# Reviewing a minibinder for a DUF4298 domain-containing protein from Chloroflexota

Target sequence: MLKVQIKEEYADILDPLQESVDEALHRYALEKVQTRILELEQRAQDWEERYGCSYDLFAYRTATDEEYVKQLDASAATQQWEGDLISWEFDTEALREWRRHLQKLLIK

Starting binder: NEEEFKKKAGEMMEEIAKEAPNMTLEELEEKSEQMKEEFKKLIFSSDLPIEEGHAYYKNFVYFLKGLKEIKKQ

This is the structural model for those sequences.
């Protein structure tokens, strides 16, 4: 159990204090997690619009399809695909991690 | 926090840079994949802003590619 100090003027407003603080922290944590998930979902959608496919398919094709890679290299719009693959991988895994946080907050 | 992240990240980079000359390319590729997973976990546990996490991870991946290119020569 962590202990924190709370300004005394909040006690008159947040009665009962302990339950009110617990509710406020839970609500704030949910809002923070949901905001982060929405940001990552938007980034994932932006990647899918840029490349026209899911991350899993993009990673598979860039790893196995030389003609696809040649097409990506030949276009100024997609020639940065290798750096984008790295960034997209990160976003995909971060989204998974933050969704796991949400599950924990809803159960606990 | 970011200070603890930078310290641990630097230790990971130093460790593999020190070991890489004594590895085969296949060993370095395997170690690199293991370290990429560890580095992502470190970023996620550090609660960095998304853009900073992106930059640190991309830099780490390019650092590993540099080590592998040296071995290919």
């Amino acid at each position: 159990m962590l202990k924190v100090q709370i300004k005394e003027e909040y006690a008159d407003i947040l009665d009962p204090l302990q339950e009110s603080v617990d509710e406020a922290l839970h609500r704030y944590a949910l809002e923070k997690v949901q905001t982060r998930i929405l940001e990552l979902e938007q980034r994932a959608q932006d990647w899918e619009e840029r490349y026209g496919c899911s991350y899993d398919l993009f990673a598979y094709r860039t790893a196995t399809d030389e003609e696809y890679v040649k097409q990506l290299d030949a276009s100024a719009a997609t020639q940065q695909w290798e750096g984008d693959l790295i960034s997209w991988e990160f976003d995909t895994e971060a989204l998974r991690e933050w969704r796991r946080h949400l599950q924990k907050l809803l159960i606990k | 926090n970011e200070e603890e992240f930078k310290k641990k990240a630097g230790e990971m980079m130093e460790e593999i840079a020190k070991e890489a000359p004594n590895m085969t390319l296949e060993e370095l590729e395997e170690k690199s994949e293991q370290m990429k997973e560890e580095f992502k976990k470190l970023i996620f546990s550090s609660d960095l802003p998304i853009e900073e996490g992106h930059a640190y991870y991309k830099n780490f991946v390019y650092f590993l590619k540099g080590l592998k290119e040296i071995k290919k020569q």

The structures and outcomes described here are all computed predictions, with no measurement behind them.

Mutant 1. H54Y replaces a histidine on the binder's third helix that hydrogen bonds to target R43 and D91 and rests against S87, F90 and D91. It scores below the starting design, which remains the incumbent. No reliable complex is predicted. The larger tyrosine may crowd this site, and it is unlikely to reproduce the histidine's hydrogen bonds.

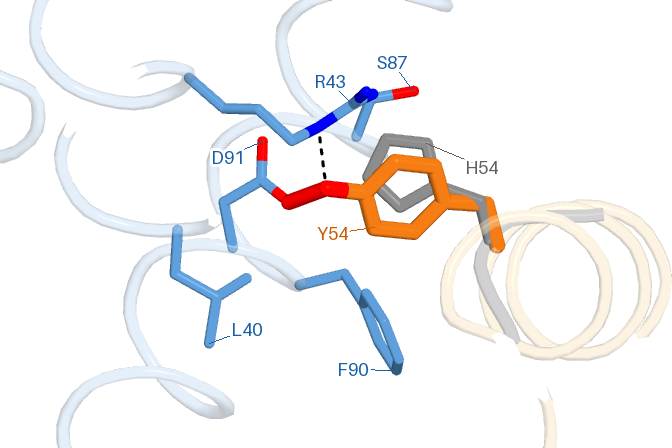
H54Y near target L40, R43, S87, F90 and D91, with the old side chain gray, the new one orange and target residues blue. Here and below, any dashes link polar atoms that lie close in one sampled model; the description keeps to bonds found in a majority of the models.

Mutant 2. F44W/Y62F alters two aromatics. F44, on the binder's second helix, lies against target F90, E93, A94 and E97, while Y62, on the third, touches target I86. The pair scores below the incumbent and cannot be placed with confidence. Either the added bulk at 44 or the missing hydroxyl at 62 could be responsible.

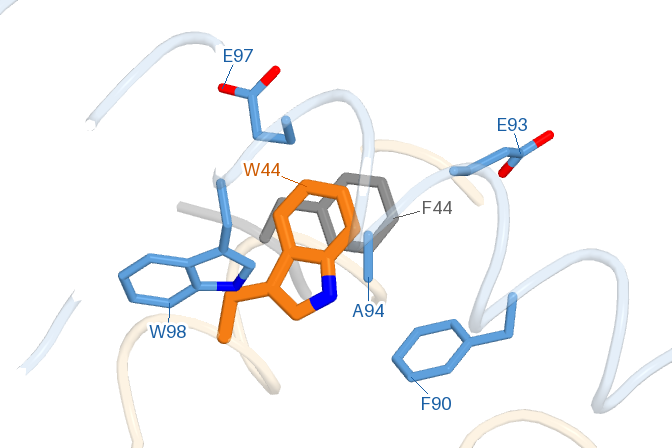
F44W with target F90, E93, A94, E97 and W98.

Mutant 3. F39L/F44W combines the same tryptophan with a swap at a second-helix position that has no consistent target contact. This mutant scores level with the incumbent, which stays. W44 covers the same four target residues as the phenylalanine, and L39 adds no contact. Binder K40 gains contact with target F90 but loses its salt bridge to E89. Tryptophan can evidently fit, which casts suspicion on Y62F in mutant 2 without proving the case.

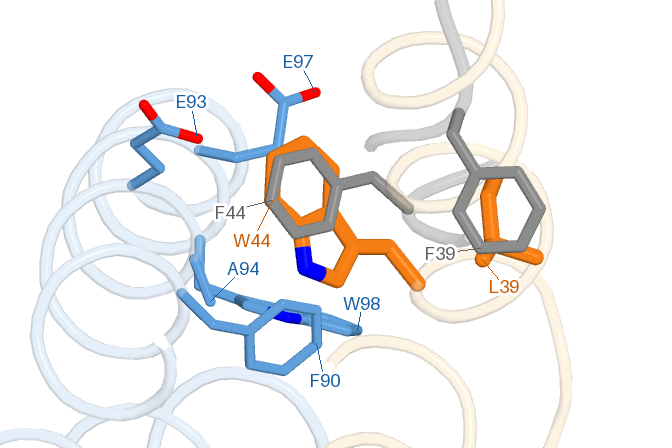
F39L/F44W with target F90, E93, A94, E97 and W98.

Mutant 4. D47E lengthens an aspartate in the loop between the binder's second and third helices, where it forms salt bridges with target K32 and R36. The result scores below the incumbent, with no dependable binding mode. Since the charge is retained, the extra methylene may misplace the carboxylate or disturb the loop.

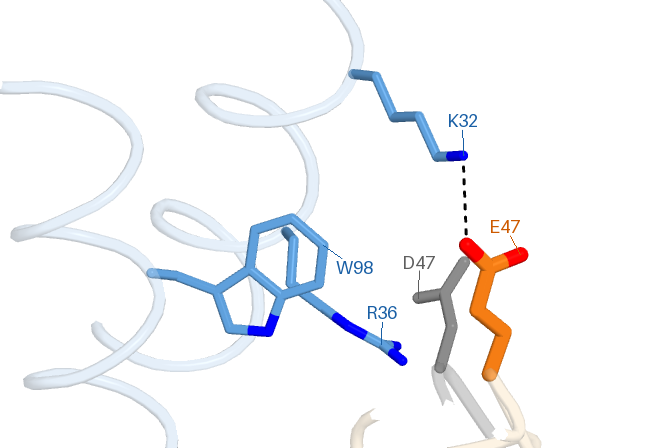
D47E with target K32, R36 and W98.

Mutant 5. E37Q/K65T removes two charges. E37, on the binder's second helix, sits near the like charges of target E89 and E93, and K65, on the third, pairs with target E82. The mutant scores below the incumbent and its placement is uncertain. Any relief of repulsion may be outweighed by the lost salt bridge or by threonine's poor helix propensity, but the swaps cannot be separated.

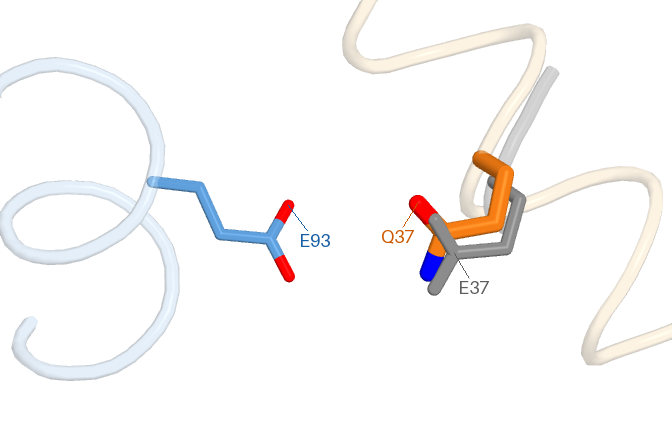
E37Q with target E93.

Mutant 6. K65W puts a large aromatic in place of the lysine that pairs with target E82. It scores about even with the incumbent and is not kept. W65 leans on target I86, while binder H54 trades its hydrogen bond to target D91 for one to S87. The salt bridge therefore seems dispensable, at least when a hydrophobic contact replaces it.

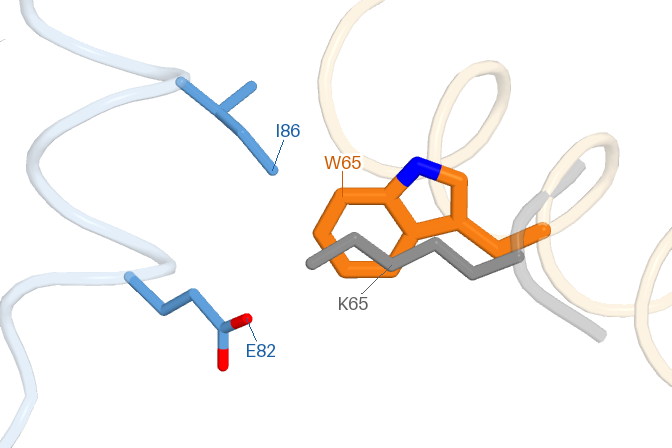
K65W with target E82 and I86.

Mutant 7. F44Y/K58E adds a hydroxyl to the ring beside target F90 and A94, and reverses the charge of a third-helix lysine that touches target G83 and I86 and hydrogen bonds to S87. Together they score below the incumbent, leaving no trustworthy complex. Another carboxylate plausibly suits this acidic face poorly, though the tyrosine could also contribute.

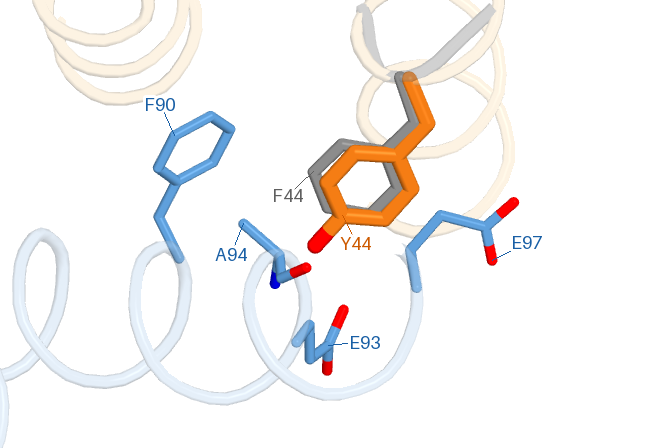
F44Y, laid onto the earlier design's pose, with target F90, E93, A94 and E97.

Mutant 8. L48E charges a binder loop residue that only grazes target R36. It scores below the incumbent, and the prediction settles on no clear arrangement. So faint a contact does not explain the loss, although the leucine may help hold the loop in shape.

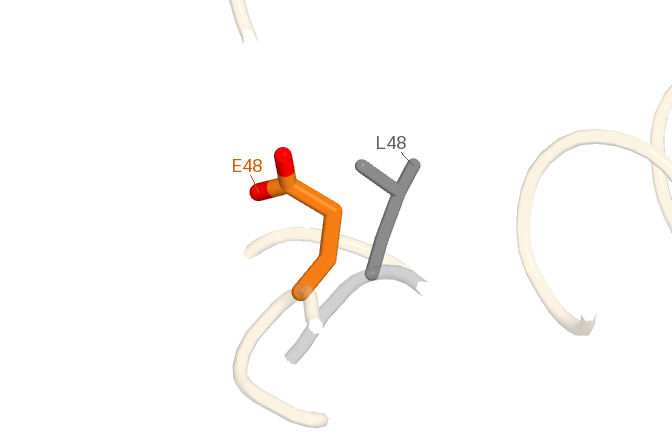
L48E, with no target residue close enough to draw.

Mutant 9. K71A trims a lysine near the end of the binder's third helix that makes no lasting target contact. The mutant ties with the incumbent, roughly speaking, and is set aside. The alanine makes no steady contact either, as expected outside the interface.

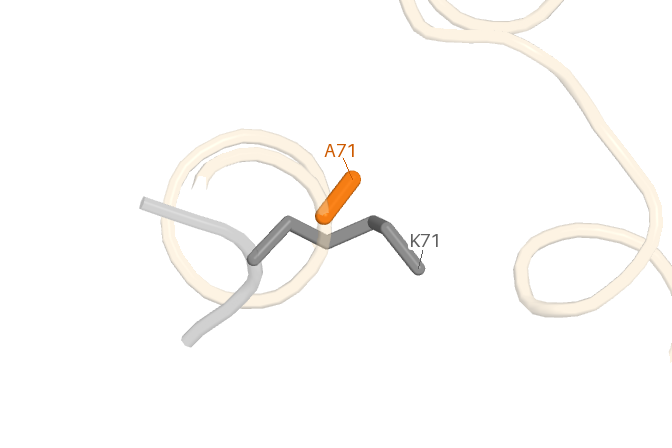
K71A, with no target residue close enough to draw.

Mutant 10. F44I/K58R exchanges the ring against target F90 for a branched aliphatic chain and enlarges the lysine that bonds to target S87. This combination scores below the incumbent, without a credible docked structure. Isoleucine may cover too little of the target helix, or arginine may fit badly where lysine did.

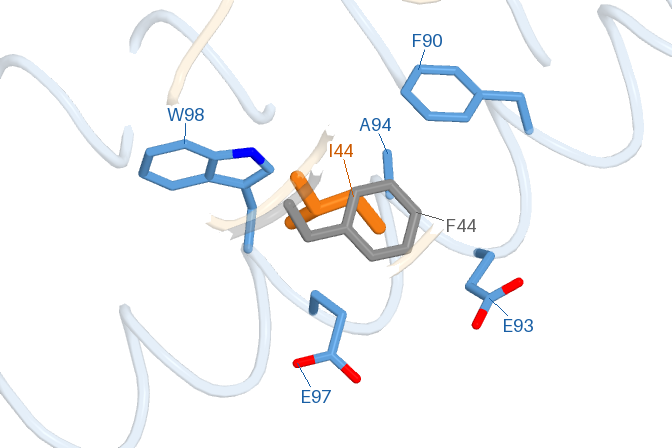
F44I with target F90, E93, A94, E97 and W98.

Mutant 11. H54F/Y57V replaces the histidine that bonds to target R43 and D91, along with a third-helix tyrosine that lies across target I86, E89 and F90 and hydrogen bonds to E89. Again the mutant scores below the incumbent and has no reliable placement. Phenylalanine may crowd position 54, as suspected for tyrosine, and valine probably cannot span the surface Y57 covers.

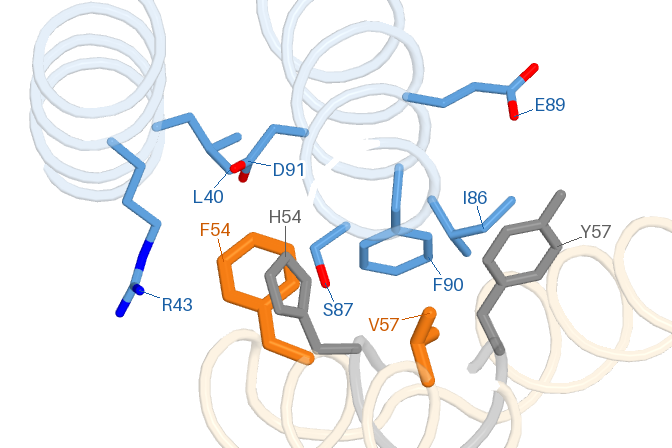
H54F/Y57V with target L40, R43, I86, S87, E89, F90 and D91.

Mutant 12. K40R/K41Q changes neighbors on the binder's second helix. K40 forms salt bridges with target E89 and E93 and rests on E93, whereas K41 has no regular partner. The pair scores far above the incumbent and takes its place. R40 lies against target F90 and E93 without the old salt bridges, and Q41 just brushes target E97. Binder K36 now pairs with target E89, and binder E37 is no longer close to E89 or E93. Arginine's broad contact and the better arrangement of charges may both help, though neither swap is tested alone.

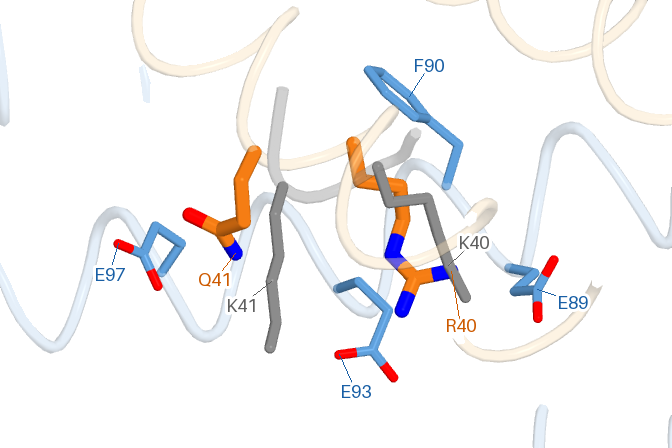
K40R/K41Q with target E89, F90, E93 and E97.

Mutant 13. R40N/F44M shortens the arginine lying on target F90 and E93 and replaces the neighboring ring, also on F90, with a flexible chain. It scores far below the new incumbent, and no convincing complex emerges. Changing both probably strips too much cover from F90, and asparagine is also a weak helix former.

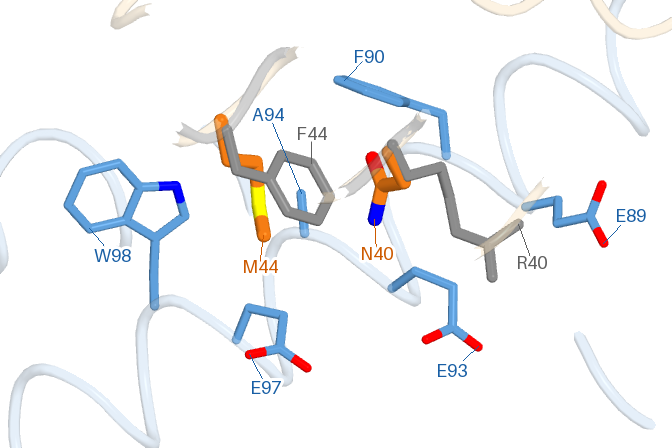
R40N/F44M with target E89, F90, E93, A94, E97 and W98.

Mutant 14. F44W/P49S enlarges the ring against target F90, E93, A94 and E97 and replaces a binder loop proline that has no stable target contact. Scoring above the incumbent, it is carried forward. W44 keeps the same four partners, S49 gains none, and binder D47 loses its salt bridges to target K32 and R36. The contacts offer no clear explanation. Tryptophan brought no gain in mutants 2 and 3, so a more flexible loop or the presence of R40/Q41 may matter.

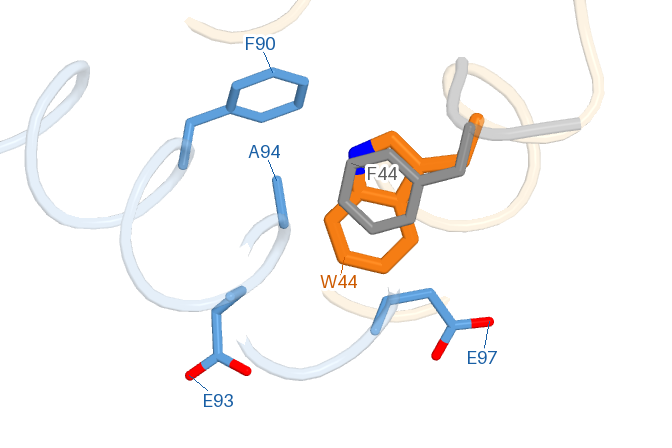
F44W with target F90, E93, A94 and E97.

Mutant 15. K36R/R40P alters the second-helix lysine paired with target E89 and the arginine resting on target F90 and E93. The mutant scores far below the incumbent, with no well-defined position on the target. Proline is the likelier cause because it both removes the long side chain and disrupts a helix, but the effect of K36R is unknown.

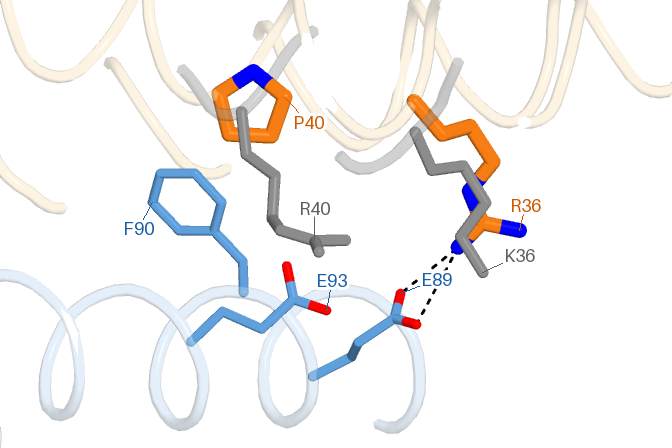
K36R/R40P with target E89, F90 and E93.

Mutant 16. H54S shrinks the histidine that bonds to target R43 and D91 and touches S87, F90 and D91. It scores above the incumbent and succeeds it. S54 retains only the contact with target F90, while the backbone of binder L48 gains a hydrogen bond to target R36. A smaller residue may let the loop and helix settle against the target. Together with the losses in mutants carrying tyrosine or phenylalanine here, this suggests that room matters more than the histidine's hydrogen bonds.

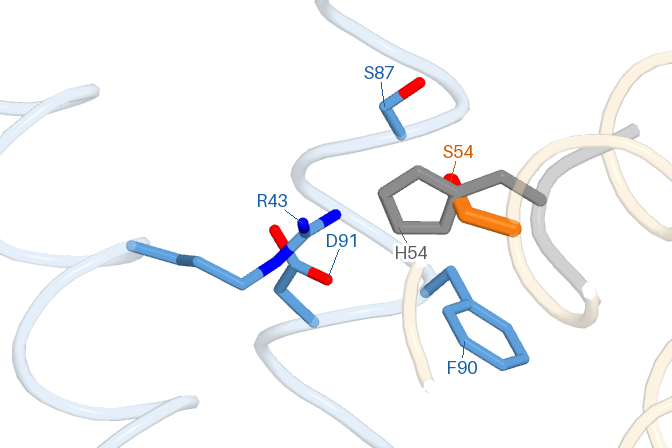
H54S with target R43, S87, F90 and D91.

The best design overall is mutant 16, which carries K40R/K41Q/F44W/P49S/H54S. It scores far above the starting binder, and its interface is predicted with confidence.

Final binder: NEEEFKKKAGEMMEEIAKEAPNMTLEELEEKSEQMKEEFRQLIWSSDLSIEEGSAYYKNFVYFLKGLKEIKKQ

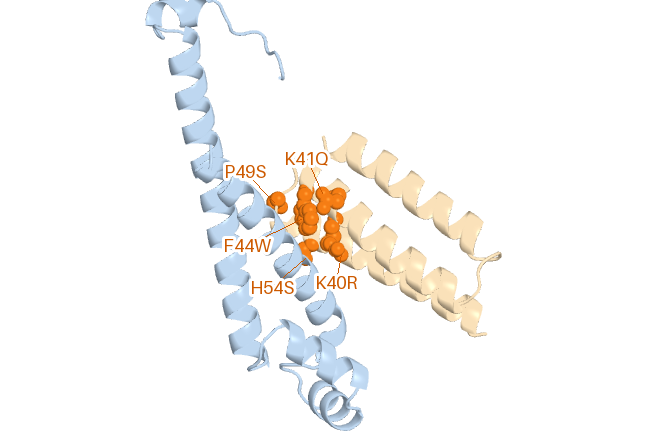
The final complex, with the target pale blue, the binder pale orange and side chains that differ from the start shown as orange spheres.

The predictions favor a binder that surrounds target F90, here with R40, I43, W44, S54 and Y57. They prefer a long side chain such as arginine at binder position 40, phenylalanine or tryptophan at 44, and a small residue at 54. Target I86 anchors a second patch, covered by binder Y57, K58, V61 and Y62, with the two tyrosines also hydrogen bonding to target E89 and the G83 backbone. Binder I50 supplies a hydrophobic contact against target R36, E39, L40 and R43. I43, I50 and V61 are never varied, so their best identities remain open.

Around these patches, binder K36 and K65 complement target E89 and E82, although tryptophan serves about as well at 65 and the improved designs give up several original salt bridges. The predictions argue against tyrosine at binder position 54 and glutamate at 47 or 48. On the weaker evidence of paired swaps, they also discourage asparagine or proline at 40, tyrosine or nonaromatic residues at 44, phenylalanine at 54 or 62, valine at 57, and replacing the lysine at 58.